Interviewer: A methionine, the first of two in a row, sits where a helix gives way to a loop on our target, a DUF1858 domain-containing protein from Carnobacteriaceae. The binder facing it is a nanobody, numbered sequentially along its chain.

The target sequence is: MKKINLNETVYQLIQQYPELKNILVHMGFTPLQNDHLLNSVGRMMPLKKGAEQIGLDIPELIAKLEGQGFTIEENA

The starting nanobody is: EVQLVESGGGLVQPGRSLTLSCAASGFDFRKYIMGWYRQAPGKQRELVAAIFDETTLYADSVKGRFTISRDNAKNSIYLQMNSLRPEDTALYYCAAIEWKYGIEYWGQGTQVTVSS

Here is the predicted structure of the unmutated complex.
């Protein structure tokens, strides 16, 4: 089972699930194509916060990730 | 013109504190991720701390010791560095990052040296 906690960093999630990088980019998370941003800000940026900052719709992001076989969690 | 000017670096003994300042001009820095990066000789540049809106982010190596803050009236960010260690020695850069389009502005850096 592939689990994503929305409060995990984008870097950690992509390390766990390398395919997630391209999935997120195709959803509009284009900063992840930039490796130096991923390796810097991405190491400290929670997936939810990063998506919000670039204006992505969070319910839609969740639905698309679930369609890719991920289970979505949001633990504090 | 976009400018980021760092100040406050210096030579300090281990266990002491420093405050770095970064004055921003030429843009509305509230719309950017503002951050501090550092680079020691022979090492890759690493993000130390970042601030956007009410959110602050820290590298694990500095959590509990460093605090980023911002003063919107002065268009400035600060890095309070407590309990400094020799491994904190680096050139510290202020950065403004527009995450969506990958736009980055960089200061010229201020040197912090932690040595006996």
């Amino acid at each position: 089972m592939k689990k994503i906690n929305l409060n995990e960093t984008v870097y950690q999630l992509i390390q766990q699930y390398p395919e997630l990088k391209n999935i997120l980019v195709h959803m509009g998370f284009t900063p992840l194509q930039n490796d130096h941003l991923l390796n810097s800000v991405g190491r400290m940026m929670p997936l939810k916060k990063g998506a919000e900052q670039i204006g992505l719709d969070i319910p839609e992001l969740i639905a698309k990730l679930e369609g890719q076989g991920f289970t979505i969690e949001e633990n504090a | 013109e976009v400018q980021l000017v760092e100040s406050g670096g210096g030579l300090v003994q281990p266990g002491r504190s420093l405050t770095l300042s970064c004055a921003a001009s030429g843009f509305d820095f509230r719309k950017y991720i503002m951050g501090w990066y550092r680079q020691a000789p022979g090492k890759q540049r690493e993000l130390v701390a970042a601030i956007f809106d009410e959110t602050t982010l820290y590298a694990d190596s500095v959590k509990g010791r460093f605090t980023i803050s911002r003063d919107n009236a002065k268009n400035s960010i600060y890095l309070q560095m407590n309990s400094l260690r020799p491994e904190d020695t680096a050139l510290y850069y202020c950065a403004a990052i527009e995450w969506k389009y990958g736009i980055e502005y960089w200061g010229q850096g201020t040197q912090v040296t932690v040595s006996s």

What kind of evidence do we have?

Designer: Every structure and outcome here is computed, with no assay behind it. Each candidate is compared with the working design, meaning the best one so far.

Interviewer: Should E54D, in CDR2, go into an affinity-maturation round?

Designer: It's optional; predicted binding seems unaffected. Neither glutamate nor the shorter aspartate keeps steady contact with the target, which probably explains the tolerance. The binder's W99 picks up target G42, but the working design keeps E54.

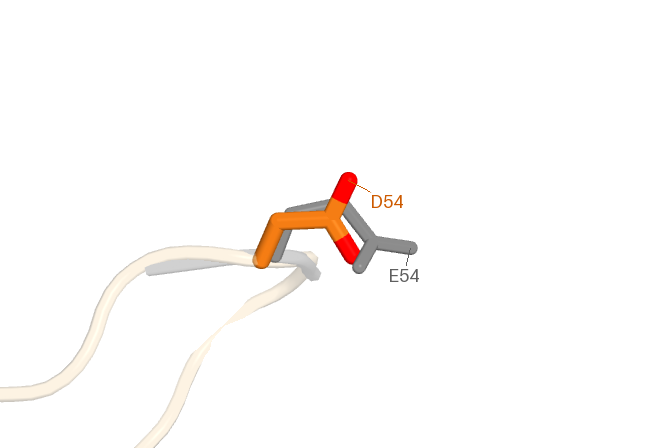
E54D, with the old side chain gray and the new one orange; target residues, blue in the close-ups, are too distant to appear here. These views use one predicted model apiece and draw its polar contacts as dashes; the text counts only contacts that most of the models share.

Interviewer: Does E104V, in CDR3, do anything to binding at all?

Designer: Not really, it's predicted to be neutral. The glutamate hydrogen-bonds to target H36 and rests against L37, whereas valine only grazes L37. The binder's I97 gains contact with target V41, which may offset the loss. E104 stays.

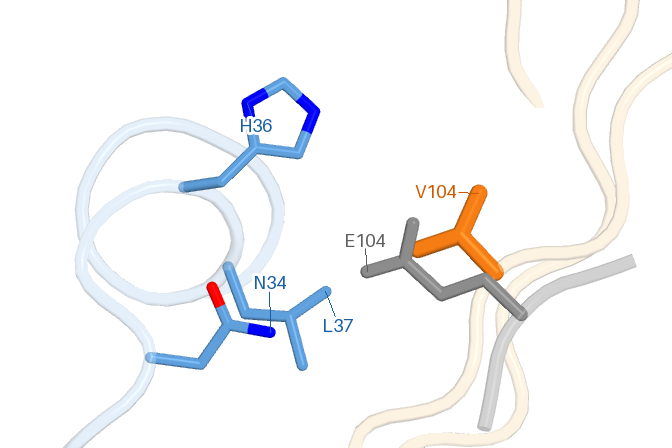
E104V beside target N34, H36 and L37.

Interviewer: Is binding lost with F52M, in CDR2?

Designer: No, it's preserved in the prediction. Phenylalanine lies against target Q53, while the flexible methionine meets M44, M45 and K49. Other contacts rearrange, with the binder's A50 and T55 reaching target M44 as its L47 leaves. Another sizeable nonpolar side chain seems acceptable, but F52 remains.

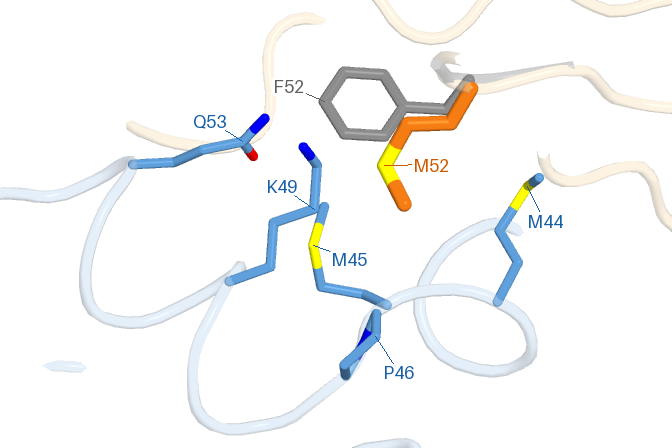
F52M with target M44, M45, P46, K49 and Q53.

Interviewer: Does I33S, in CDR1, make the nanobody less effective at binding?

Designer: No, it's predicted to be more effective. Isoleucine leans on target Q53; with serine, the pose shifts and this position meets V41. The binder's A50, F52 and T55 settle against target M44, while its framework residues Y37 and L47 release target S40. The smaller side chain may let CDR2 seat against the methionine. S33 enters the working design.

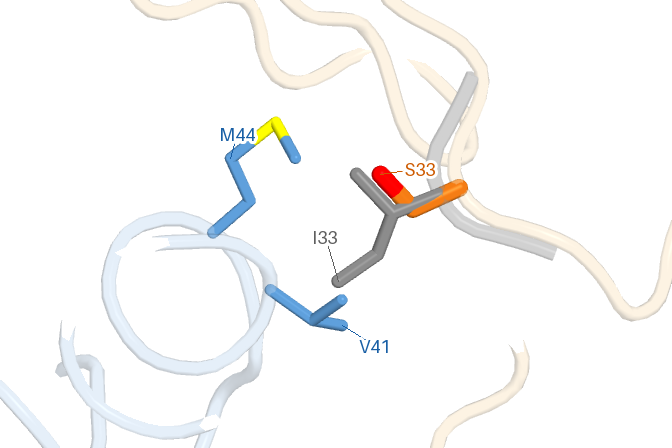
I33S near target V41 and M44.

Interviewer: Does T55K, in CDR2, leave binding intact?

Designer: Yes, modelled binding is essentially untouched. Threonine contacts target M44, and the longer lysine adds T9 and P46. That extra reach may be offset by the cost of confining a flexible, charged side chain. The edit isn't carried forward.

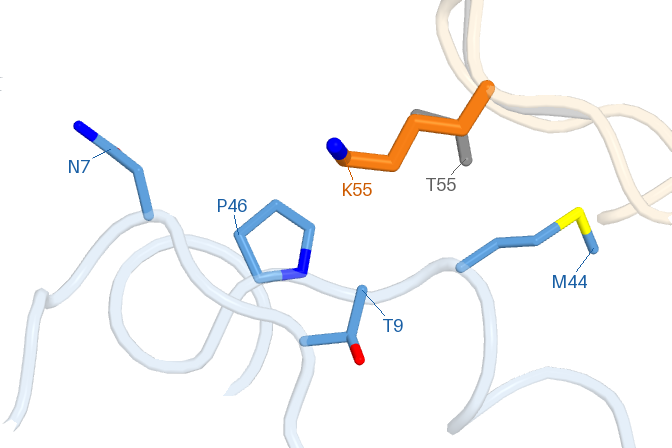
T55K with target N7, T9, M44 and P46.

Interviewer: Does E104L belong in a maturation round?

Designer: No; it seems to undermine predicted binding. Leucine trades the hydrogen bond to target H36 for nonpolar contact with L37, and the pose moves. The framework returns to target S40, the binder's S33 leaves target V41, and its A50 and F52 leave target M44. Much of the seating that came with serine is undone.

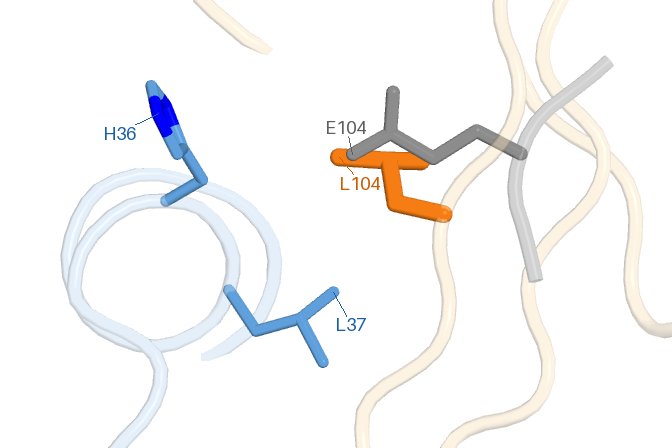
E104L beside target H36 and L37.

Interviewer: Does K100I, in CDR3, have any effect on binding?

Designer: Yes, it's predicted to weaken it. Lysine lies along target I54, whereas isoleucine touches Q53 instead. Lysine's long carbon stem may supply a nonpolar contact that the shorter, branched residue cannot reproduce.

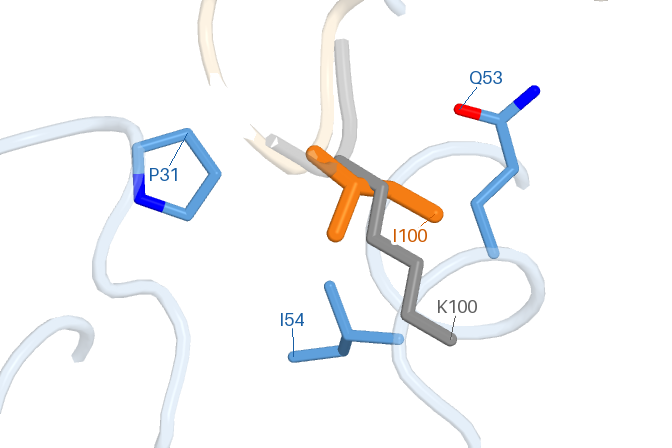
K100I with target P31, Q53 and I54.

Interviewer: Is binding lost with F52D?

Designer: Yes, computed binding declines. In the working design, the ring covers target M44, M45 and K49. Aspartate keeps M44 and forms a salt bridge with K49, but loses M45. The charge pair apparently doesn't repay the loss of nonpolar surface.

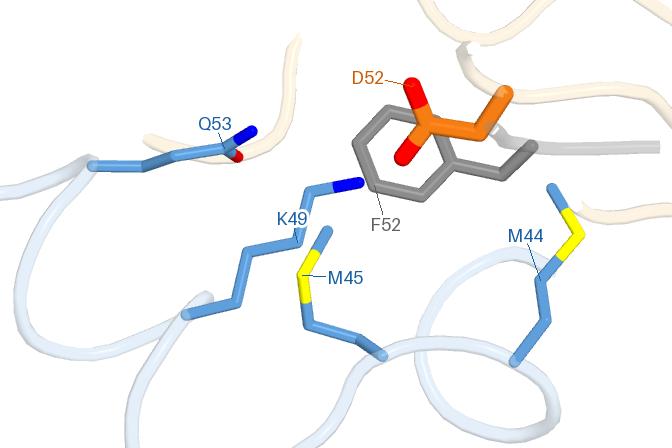
F52D among target M44, M45, K49 and Q53.

Interviewer: Does E104R render the binder less effective?

Designer: Yes, far less effective by prediction. The glutamate that hydrogen-bonds to target H36 becomes longer and oppositely charged, which could suit that histidine poorly. No reliable pose emerges for this candidate, so there are no new contacts to confirm the reason.

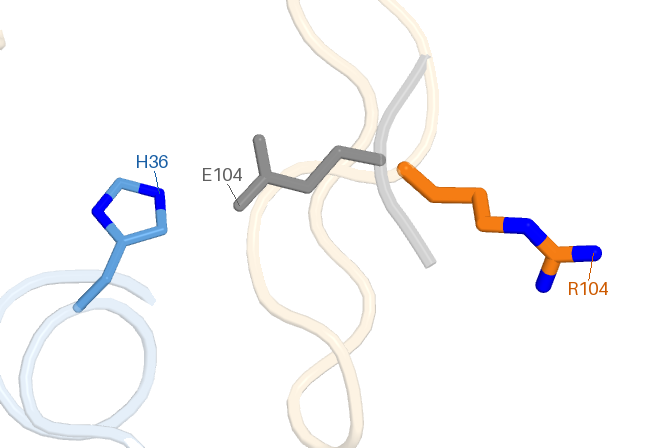
E104R laid onto the working design's pose, beside target H36.

Interviewer: Does E104I leave binding intact?

Designer: No, it's expected to impair binding. Isoleucine touches target H36, but its side chain cannot hydrogen-bond. Despite new contacts around target H36 and S40, the binder's A50 loses target M44 and its W99 loses target P31. Glutamate seems to matter in the pose adopted with S33, although valine is tolerated in the starting design.

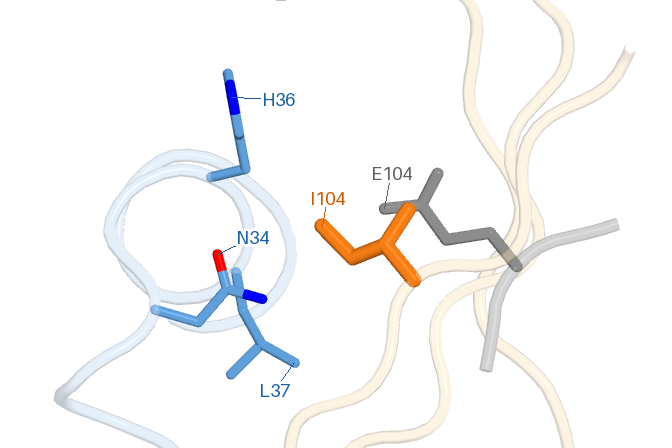
E104I with target N34, H36 and L37.

Interviewer: Should F52E go forward for maturation?

Designer: No; it appears to reduce predicted binding. Glutamate makes a salt bridge with target K49 but gives up the ring's contacts with M44 and M45. As with aspartate, pairing with the lysine seems a poor exchange for covering the methionines.

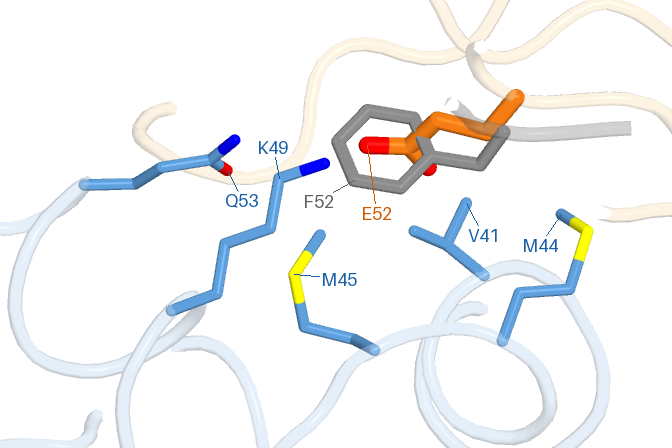
F52E near target V41, M44, M45, K49 and Q53.

Interviewer: Does W99L, in CDR3, change binding at all?

Designer: Yes, it weakens modelled binding. Tryptophan nestles among target F29, P31, V41, G42, M45 and G50, and hydrogen-bonds to the G50 backbone. Leucine only brushes this region and cannot make that bond. The pose shifts, taking the binder's S33 off target V41 and its A50 and F52 off target M44. Being hydrophobic is apparently not enough here.

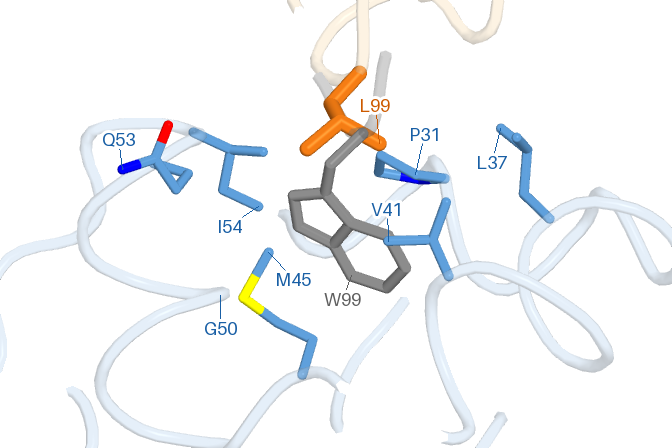
W99L among target P31, L37, V41, M45, G50, Q53 and I54.

Interviewer: Is binding lost with T55L?

Designer: No, the prediction is a gain. Leucine keeps threonine's contact with target M44 and extends to P46 and K49, while the binder's F52 and W99 both reach target Q53. A longer nonpolar side chain plausibly suits the proline ring and the lysine's carbon stem. L55 joins S33 in the working design.

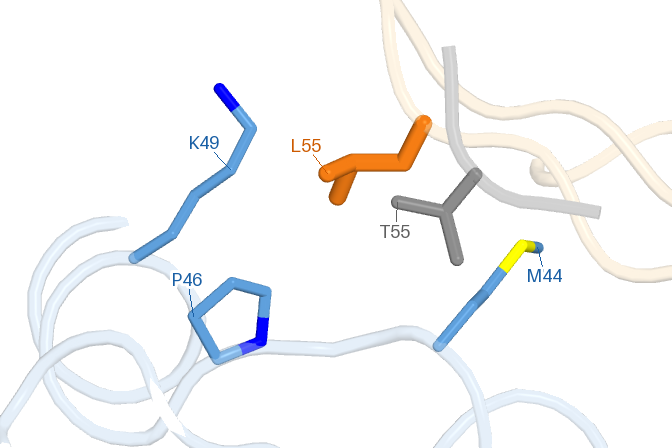
T55L with target M44, P46 and K49.

Interviewer: Does F52V make the binder less effective?

Designer: Yes, much less effective in the prediction. Phenylalanine spans target M44, M45, K49 and Q53, and valine retains only M45. The binder's S33, L55 and L57 also lose target V41, M44 and R43, respectively. Valine is probably too short to bridge this surface and support the neighbouring contacts.

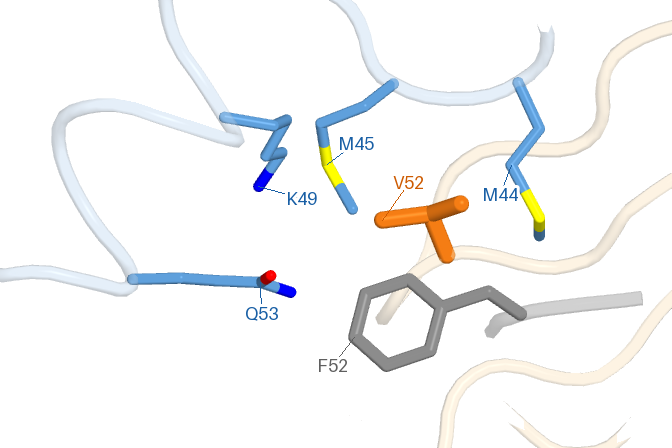
F52V beside target M44, M45, K49 and Q53.

Interviewer: Does binding come through L55V intact?

Designer: No, predicted binding suffers. Valine holds target M44 but falls short of P46 and K49, and the binder's F52 and W99 lose target Q53. Both residues are nonpolar, so the difference likely lies in reach and shape.

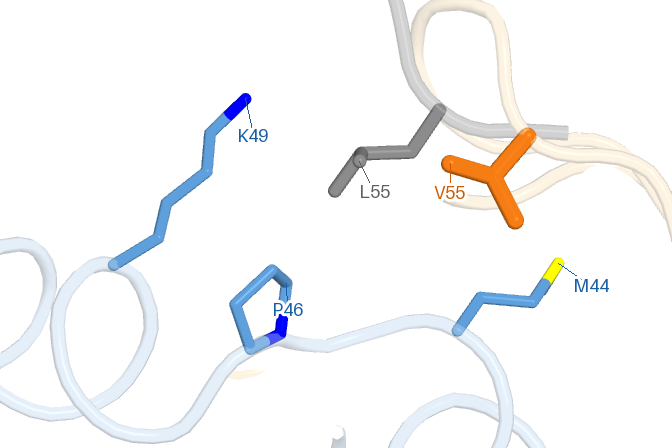
L55V with target M44, P46 and K49.

Interviewer: Is L55Q one to take into maturation?

Designer: No; it seems to lower computed binding. Glutamine also keeps only target M44. The binder's F52 and W99 again lose target Q53, though W99 picks up target L32. Glutamine has the length, so its polar tip may be what suits this patch less well.

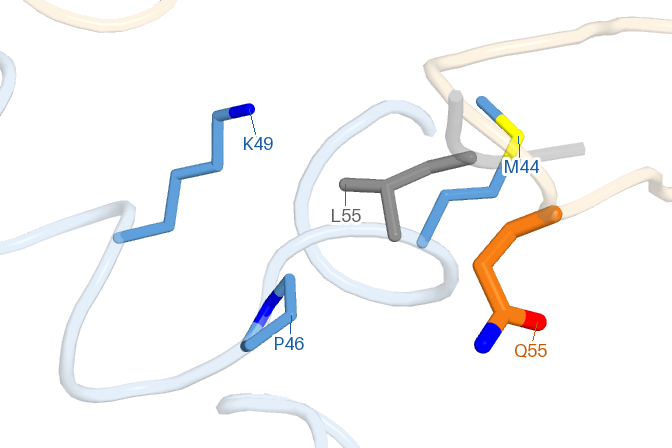
L55Q with target M44, P46 and K49.

Interviewer: Does L57F, in CDR2, do anything to binding?

Designer: Yes, it's predicted to strengthen it. Leucine touches target R43 and M44; phenylalanine keeps only R43, while the binder's L47 regains target S40. An aromatic face can lie favorably against arginine, which may be the benefit, though the contacts alone don't settle it. The working design takes F57.

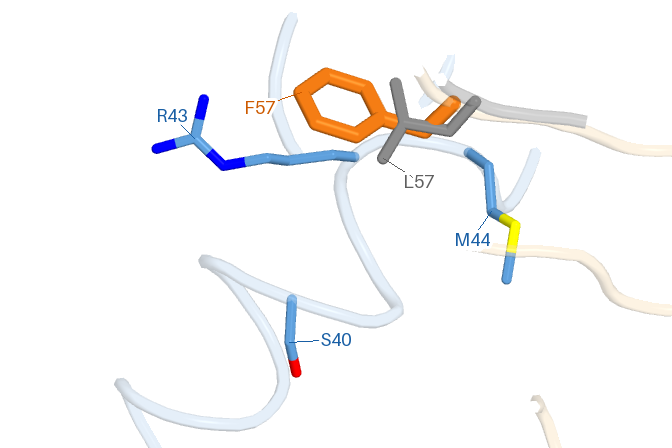
L57F near target S40, R43 and M44.

Interviewer: Is binding lost with L55T, which restores the starting residue?

Designer: Yes, modelled binding declines. Threonine keeps target M44 without P46 or K49. The binder's F57 gains target M44, but its L47, F52 and W99 lose target S40, Q53 and G42, respectively. Leucine's nonpolar reach seems to matter alongside F57 too, and L55 stays.

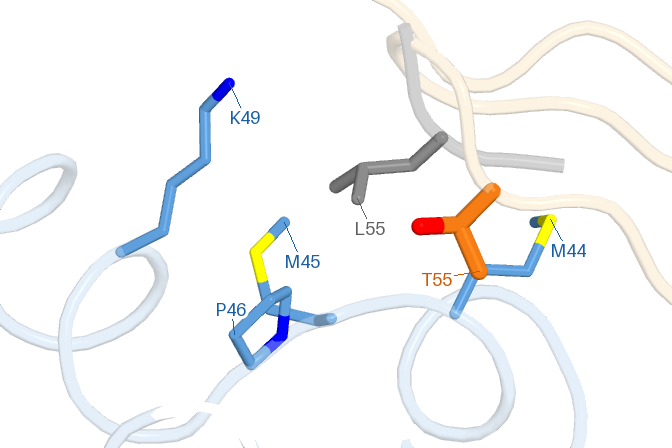
L55T with target M44, M45, P46 and K49.

Interviewer: Does W99H render the nanobody less effective at binding?

Designer: Yes, it's predicted to be far less effective. Tryptophan has its broad contacts, now including target Q53, and its hydrogen bond to the target's G50 backbone. The histidine candidate cannot be placed with confidence. Its smaller, more polar ring presumably fails to fill the same space.

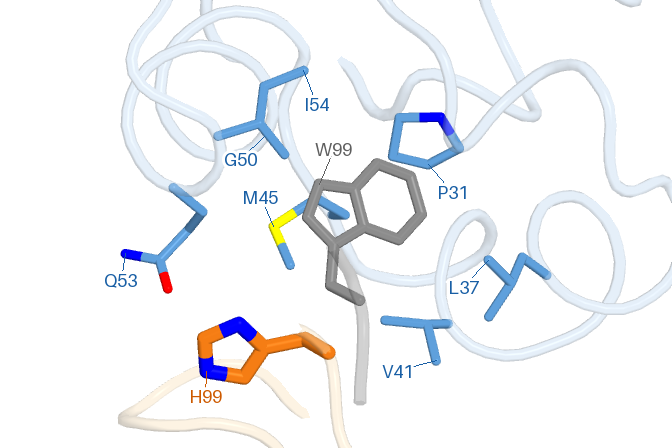
W99H laid onto the working design's pose, among target P31, L37, V41, M45, G50, Q53 and I54.

Interviewer: Which design comes out best overall?

Designer: The one carrying I33S, T55L and L57F. Its predicted binding is far better than the starting design's, and its interface is modelled with confidence.

Its sequence is: EVQLVESGGGLVQPGRSLTLSCAASGFDFRKYSMGWYRQAPGKQRELVAAIFDELTFYADSVKGRFTISRDNAKNSIYLQMNSLRPEDTALYYCAAIEWKYGIEYWGQGTQVTVSS

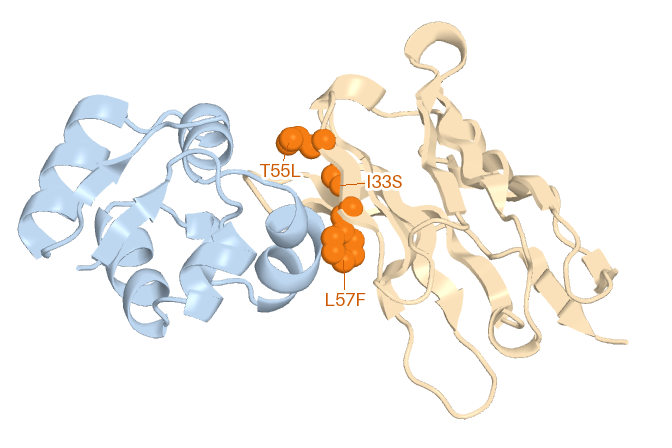
The whole final complex, with the target pale blue, the binder pale orange and the side chains changed by I33S, T55L and L57F as orange spheres.

Interviewer: What does this target want from a binder?

Designer: The predictions favor broad nonpolar coverage around the target's V41, M44 and M45. In CDR3, they favor tryptophan at binder position 99, combining a large ring with a hydrogen bond to the target's G50 backbone. Nearby, the binder's K100 lies on target I54, and its E104 hydrogen-bonds to target H36.

In CDR2, they favor a large hydrophobic residue such as phenylalanine at 52, leucine at 55 to reach target P46 and K49, and phenylalanine at 57 against target R43. The binder's D53 supplies a salt bridge to target K49 while that nonpolar cover stays in place. In CDR1, a small serine at 33 seems to permit this seating.

On the binder, the predictions argue against shrinking W99, putting an acid or valine at 52, exchanging L55 for a shorter or polar residue, or replacing K100 with isoleucine. Once S33 is present, they also disfavor trading E104 for leucine, isoleucine or, especially, arginine.